Q: How does this starting minibinder sit on its target, the gliding motility lipoprotein GldH from Mediterranea?

Binder: MSDFLREDPEEFLRRLERLAARFPDDEDVQKAYRRTADKLAEYRALGGKSPEAKRALRRKMNFYQEFVERVEEEERRQ

Target: MKWKRWETTGLVLAAAWLWAACSSTEPVYYEYRAVDGLAWRQTDTLSFAVSLPDTGQADLGLWVEVRHRGDYPYRNLSVCMARTLTTPTDTVCQVDTLRLTLADAQGRWLGEGLANVFQRSFPAGRLHTTTPANLRFDLTPALPDSLLPGINDIGIRLE

A: Its second and third helices lie against the target's strands and loops. Binder Phe63, Tyr64 and Phe67 gather around target Leu114, with salt bridges nearby. All structures and binding outcomes here are computed predictions, not laboratory measurements.

Q: Is there any benefit from changing binder Arg6 to Asp and Val71 to Leu?

A: None; the pair is a predicted liability, so the start remains the reference, the best design so far. Neither loop residue Arg6 nor Val71 in helix 3 steadily touches the target, so contacts don't explain why the mutant lacks a reliable pose.

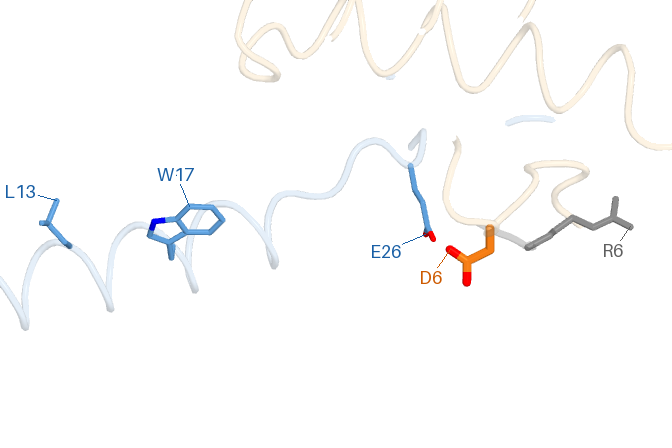
Binder Arg6 to Asp, with the old side chain gray, the new one orange, and target Leu13, Trp17 and Glu26 blue. These views use one predicted model apiece and draw its polar contacts as dashes; the text follows the consensus of the predictions, so the two can differ.

Q: How do Arg6 to Glu and Arg59 to Leu alter recognition?

A: Predicted recognition worsens. Leucine removes a positive charge in helix 3 near target Arg157, which should ease repulsion, yet no dependable placement emerges. Either change could be responsible.

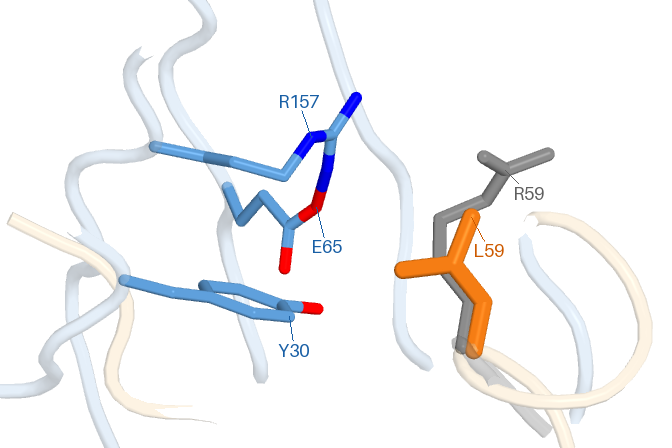
Arg59 to Leu, overlaid on the reference pose, with target Tyr30, Glu65 and Arg157.

Q: Which way, if any, do Arg6 to Trp and Asp28 to Leu move binding?

A: Downward, in the prediction, leaving the pose uncertain. Asp28 in helix 2 rests against target Leu114 and Ala115 and hydrogen-bonds to the latter's backbone. Leucine's side chain cannot make that bond, which may contribute.

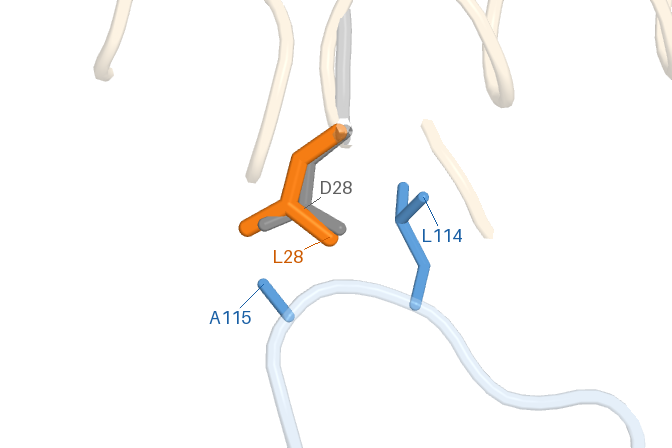
Asp28 to Leu, overlaid on the reference pose, with target Leu114 and Ala115.

Q: Is Arg59 to Ile with Tyr64 to His an improvement?

A: No, a predicted regression, without a settled pose. Tyr64 hydrogen-bonds to target Glu112 and leans on Leu114. The shorter histidine may not manage both, though its effect isn't isolated.

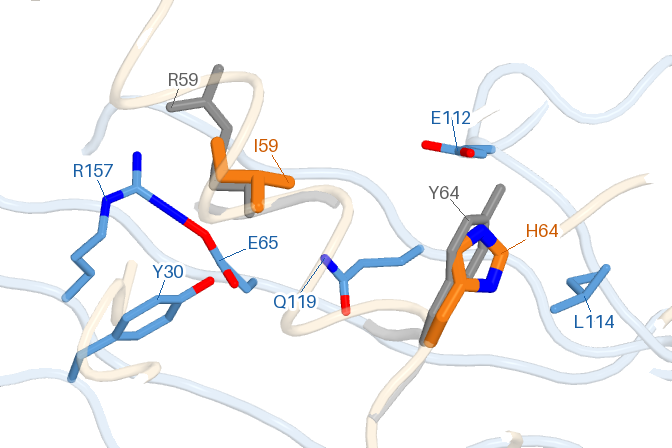
Arg59 to Ile and Tyr64 to His, overlaid near target Glu112, Leu114 and Arg157.

Q: Any benefit from Asp28 to Val alone?

A: None; it is a computed liability, and the binder's position becomes unclear. Valine offers hydrophobic contact but no side-chain hydrogen bond, suggesting that the bond to target Ala115 matters.

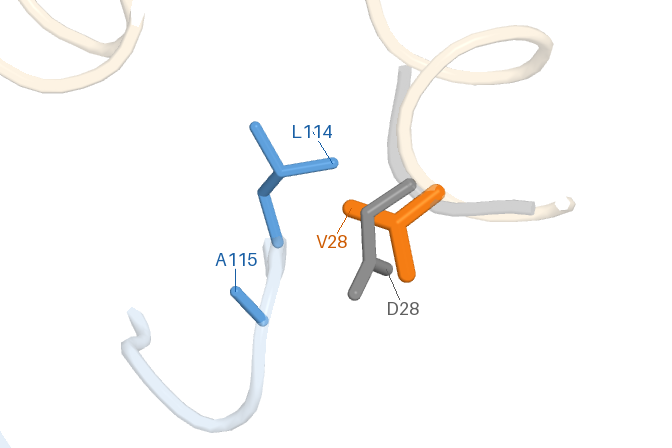
Asp28 to Val, overlaid beside target Leu114 and Ala115.

Q: What do Tyr64 to Leu and Phe67 to Tyr do to recognition?

A: Modelled recognition worsens, with no trustworthy arrangement. Leucine cannot keep the hydrogen bond to target Glu112, while tyrosine adds a hydroxyl where Phe67 meets the target's nonpolar Leu114 and Ala115. Either could be costly.

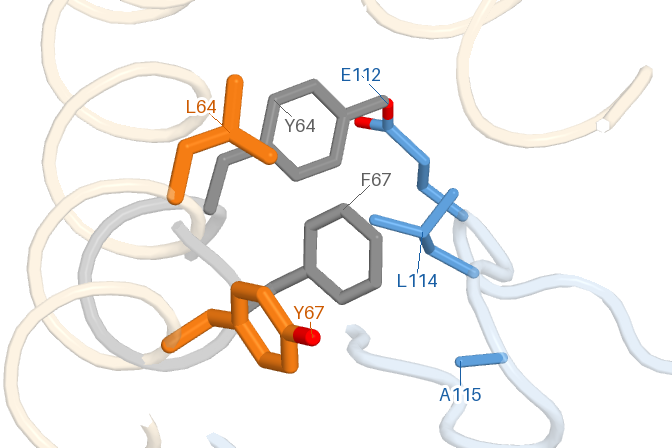
Tyr64 to Leu and Phe67 to Tyr, overlaid near target Glu112, Leu114 and Ala115.

Q: Where do Asp28 to Phe and Arg58 to Phe take binding?

A: Downward, as computed, with no clear docking. Arg58 in helix 3 forms salt bridges with target Glu26 and Glu159, bonds to Thr25's backbone and touches Pro27. Phenylalanine can replace neither its polar links nor binder Asp28's.

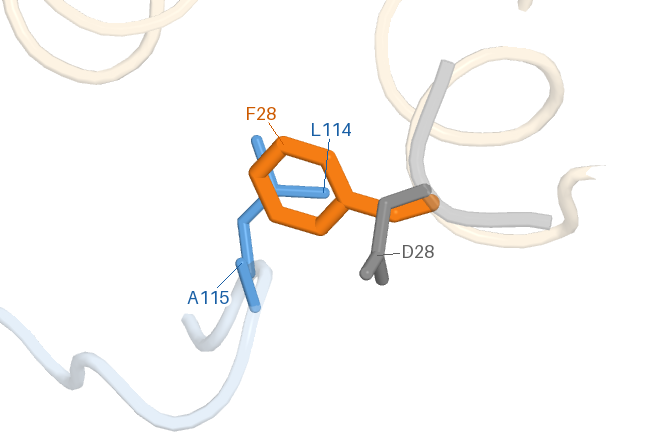
Asp28 to Phe, overlaid beside target Leu114 and Ala115.

Q: Does Phe63 to Ile improve binding?

A: No, it is a predicted regression, and the pose is unresolved. Phe63 spreads across target Glu112, Leu114, Val117 and Gln119. Isoleucine is also hydrophobic, so the ring's breadth and flatness probably matter.

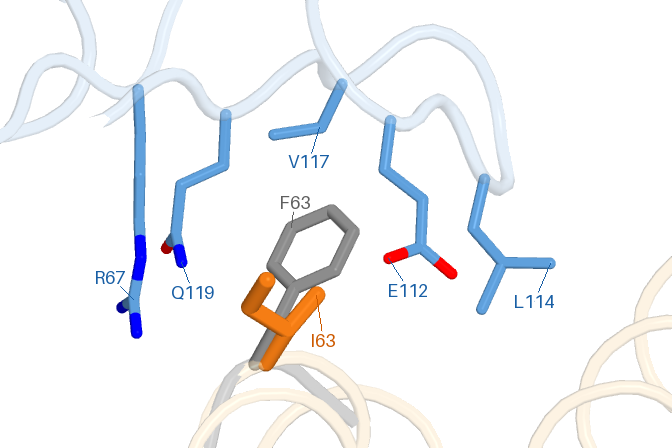
Phe63 to Ile, overlaid among target Arg67, Glu112, Leu114, Val117 and Gln119.

Q: Is anything gained from Leu5 to Tyr with Arg58 to Val?

A: No, this is an expected liability with an uncertain pose. Loop residue Leu5 only grazes target Glu26. Losing binder Arg58's salt bridges seems the likelier cause, but the mutant doesn't separate the changes.

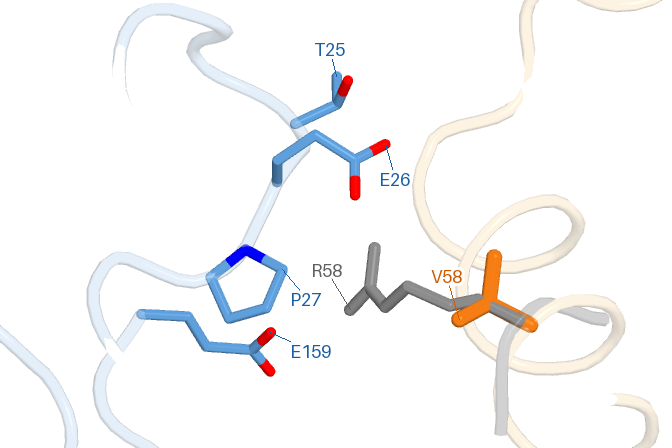
Arg58 to Val, overlaid near target Thr25, Glu26, Pro27 and Glu159.

Q: How does recognition respond to Asp28 to Phe with Arg58 to Ser?

A: It worsens in the prediction, and no firm placement appears. Serine is polar but short and uncharged, probably a poor substitute beside the target's glutamates. Binder Asp28's hydrogen-bonding group is also gone.

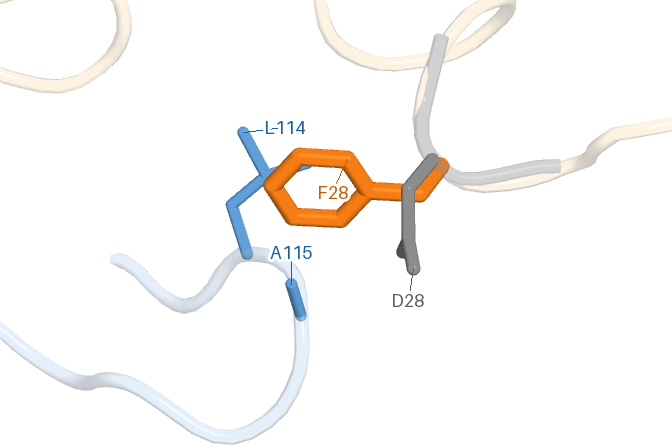
Asp28 to Phe, superimposed beside target Leu114 and Ala115.

Q: In what direction do Arg58 to Met and Arg59 to Phe move binding?

A: Downward, as modelled, without a reliable pose. Any relief from repulsion by target Arg157 may be outweighed by losing the salt bridges to its Glu26 and Glu159.

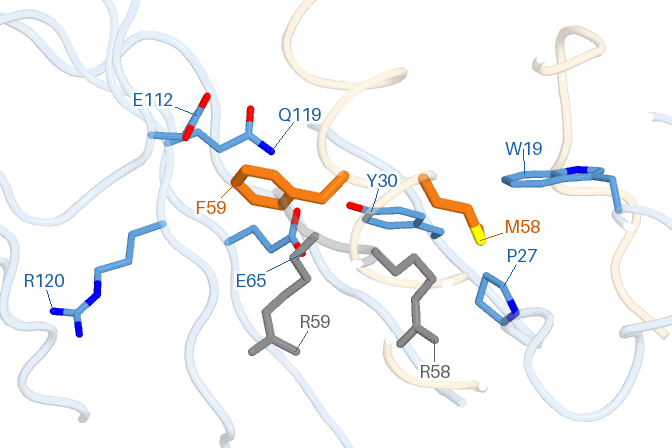
Arg58 to Met and Arg59 to Phe, with target residues including Pro27, Tyr30 and Glu65.

Q: Are Lys54 to Asn and Asn62 to Trp an improvement?

A: No, a computed regression, with the docking in doubt. In helix 3, Lys54 touches target Thr25, while Asn62 contacts and hydrogen-bonds to target Tyr30. Asparagine may be too short at one site, or tryptophan too bulky at the other.

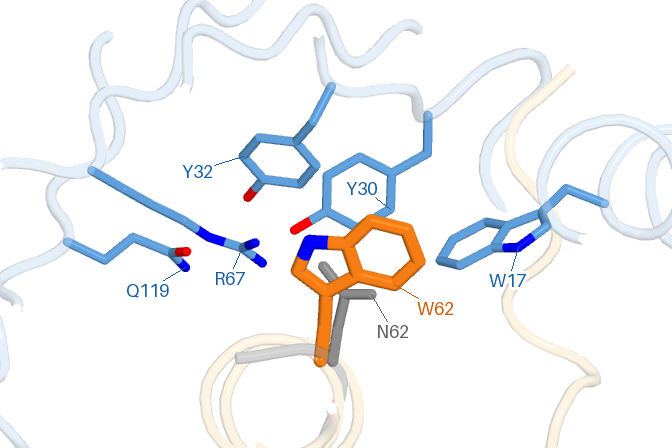
Asn62 to Trp, overlaid near target Tyr30, Tyr32 and Arg67.

Q: Any benefit from Asp3 to Ser?

A: Yes, a large predicted benefit, and this mutant becomes the reference. Loop residue Asp3 brushes target Ser23 and Glu26, whereas serine makes no steady contact. Removing a negative charge near that glutamate may help.

The binder also shifts. Its Ala32 now meets target Leu114, its Arg35 forms a salt bridge with target Glu112, and its Arg59 rests against target Arg157. Binder Arg58 loses its bond to target Thr25, and binder Phe63 leaves target Leu114. The gain may therefore be indirect.

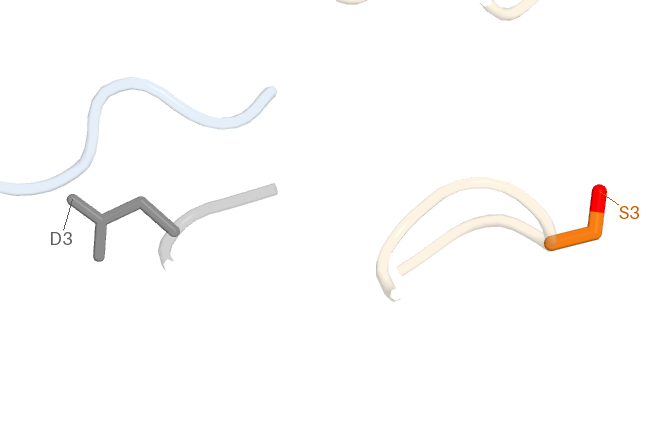
Asp3 to Ser, with the old binder overlaid on the new pose and no target residue close enough to draw.

Q: How do Glu11 to Asp and Lys54 to Glu alter recognition?

A: Predicted recognition improves, and both changes join the reference. Position 11 in helix 1 has no steady contact either way. Lys54 by now only skims target Thr25, while glutamate lies against it and hydrogen-bonds to it, a plausible source of the gain. Binder Arg59 stops packing against target Arg157.

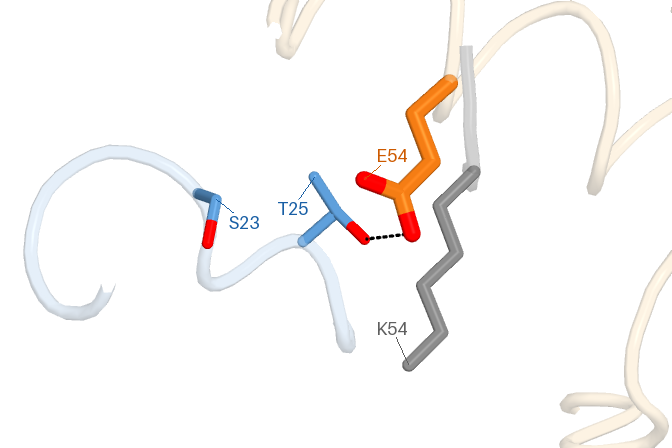
Lys54 to Glu, with target Ser23 and Thr25.

Q: Which way do Glu54 to Thr and Asn62 to Thr move binding?

A: Sharply downward in the prediction, with no dependable pose. Short, branched threonine may fail to reproduce Glu54's bond to target Thr25, Asn62's fit against target Tyr30, or both.

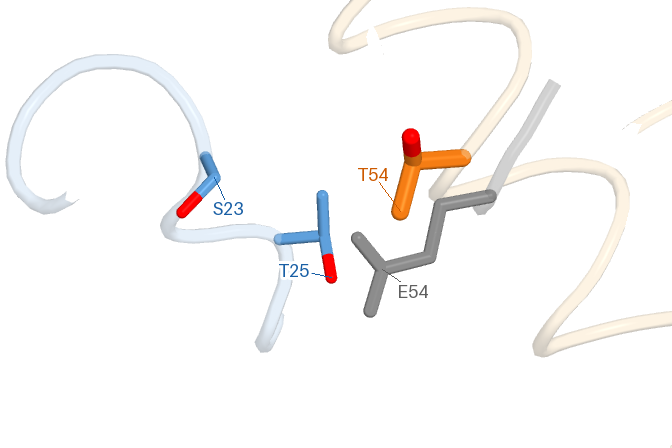
Glu54 to Thr, overlaid beside target Ser23 and Thr25.

Q: Does Asp11 to Glu with Ala21 to Glu improve binding?

A: No; predicted binding is about the same, so the reference stays. Neither helix 1 position steadily contacts the target, before or after. Restoring Glu11 at little apparent cost hints that Glu54 drives the earlier gain.

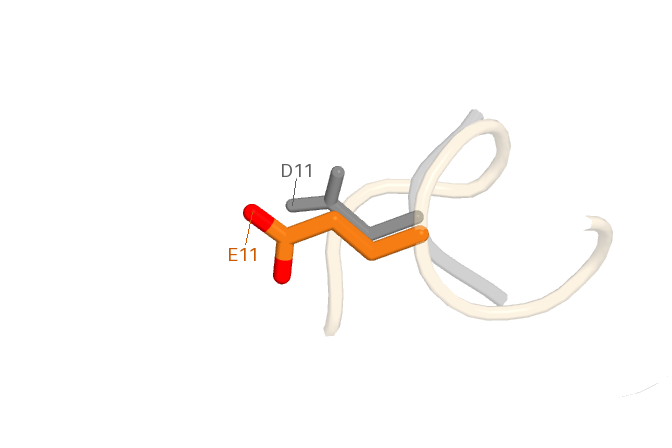
Asp11 to Glu, with no target residue close enough to draw.

Q: Any benefit from Phe4 to Tyr and Lys60 to Leu?

A: Yes, a predicted benefit, and both are kept. In the loop, Tyr4 retains phenylalanine's contacts with target Glu26, Pro27 and Tyr30. In helix 3, Leu60 trades lysine's salt bridge with target Glu112 for packing against it.

Binder Lys31 gains a hydrogen bond to target Gly113's backbone and contact with Leu114, and binder Phe63 reaches that glycine too. Binder Arg35 loses its bond to the glycine, and binder Tyr64 its packing against target Glu112. The overall fit may be better, but neither change can be credited alone.

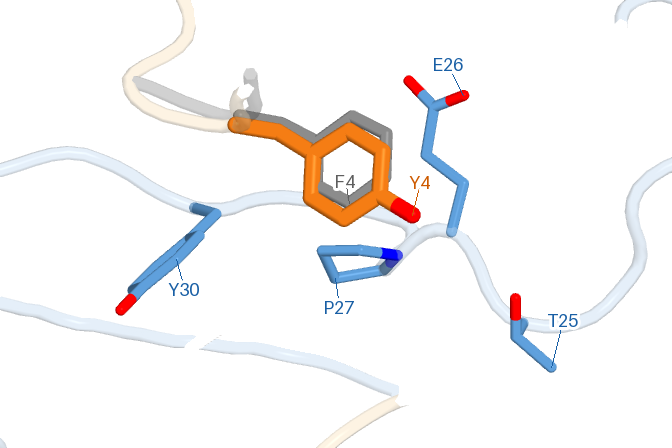
Phe4 to Tyr, with target Thr25, Glu26, Pro27 and Tyr30.

Q: Which design is best overall?

A: The one combining Asp3 to Ser, Phe4 to Tyr, Glu11 to Asp, Lys54 to Glu and Lys60 to Leu. Its predicted binding is far better than the start's, and its interface is confidently modelled.

Sequence: MSSYLREDPEDFLRRLERLAARFPDDEDVQKAYRRTADKLAEYRALGGKSPEAERALRRLMNFYQEFVERVEEEERRQ

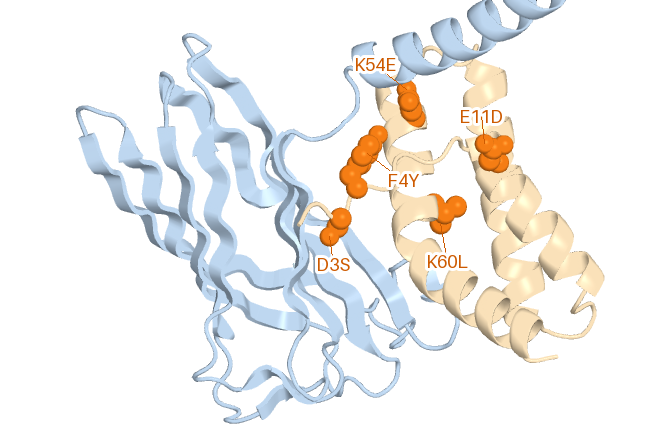
The final complex, with the target pale blue, the binder pale orange and side chains differing from the start as orange spheres.

Q: What does this target want from a binder?

A: The predictions favor aromatic cover over the target stretch from Glu112 to Gln119, supplied by binder Phe63, Tyr64 and Phe67, with Leu60 alongside. Polar links surround it: binder Asp28 and Lys31 bond to the target backbone, while binder Arg35 and Tyr64 engage target Glu112.

Elsewhere they favor binder Glu54 against target Thr25, binder Tyr4 and Asn62 against target Tyr30, and a small, neutral Ser3, which in the final model bonds to the backbone of target Tyr30 and Tyr32. Binder Arg6 there forms a salt bridge with target Glu26.

They disfavor aspartate at binder position 3, hydrophobic replacements for Asp28, and isoleucine in place of Phe63's ring. Caution about replacing Arg58 is less certain, since it never changes alone and lies outside the final interface.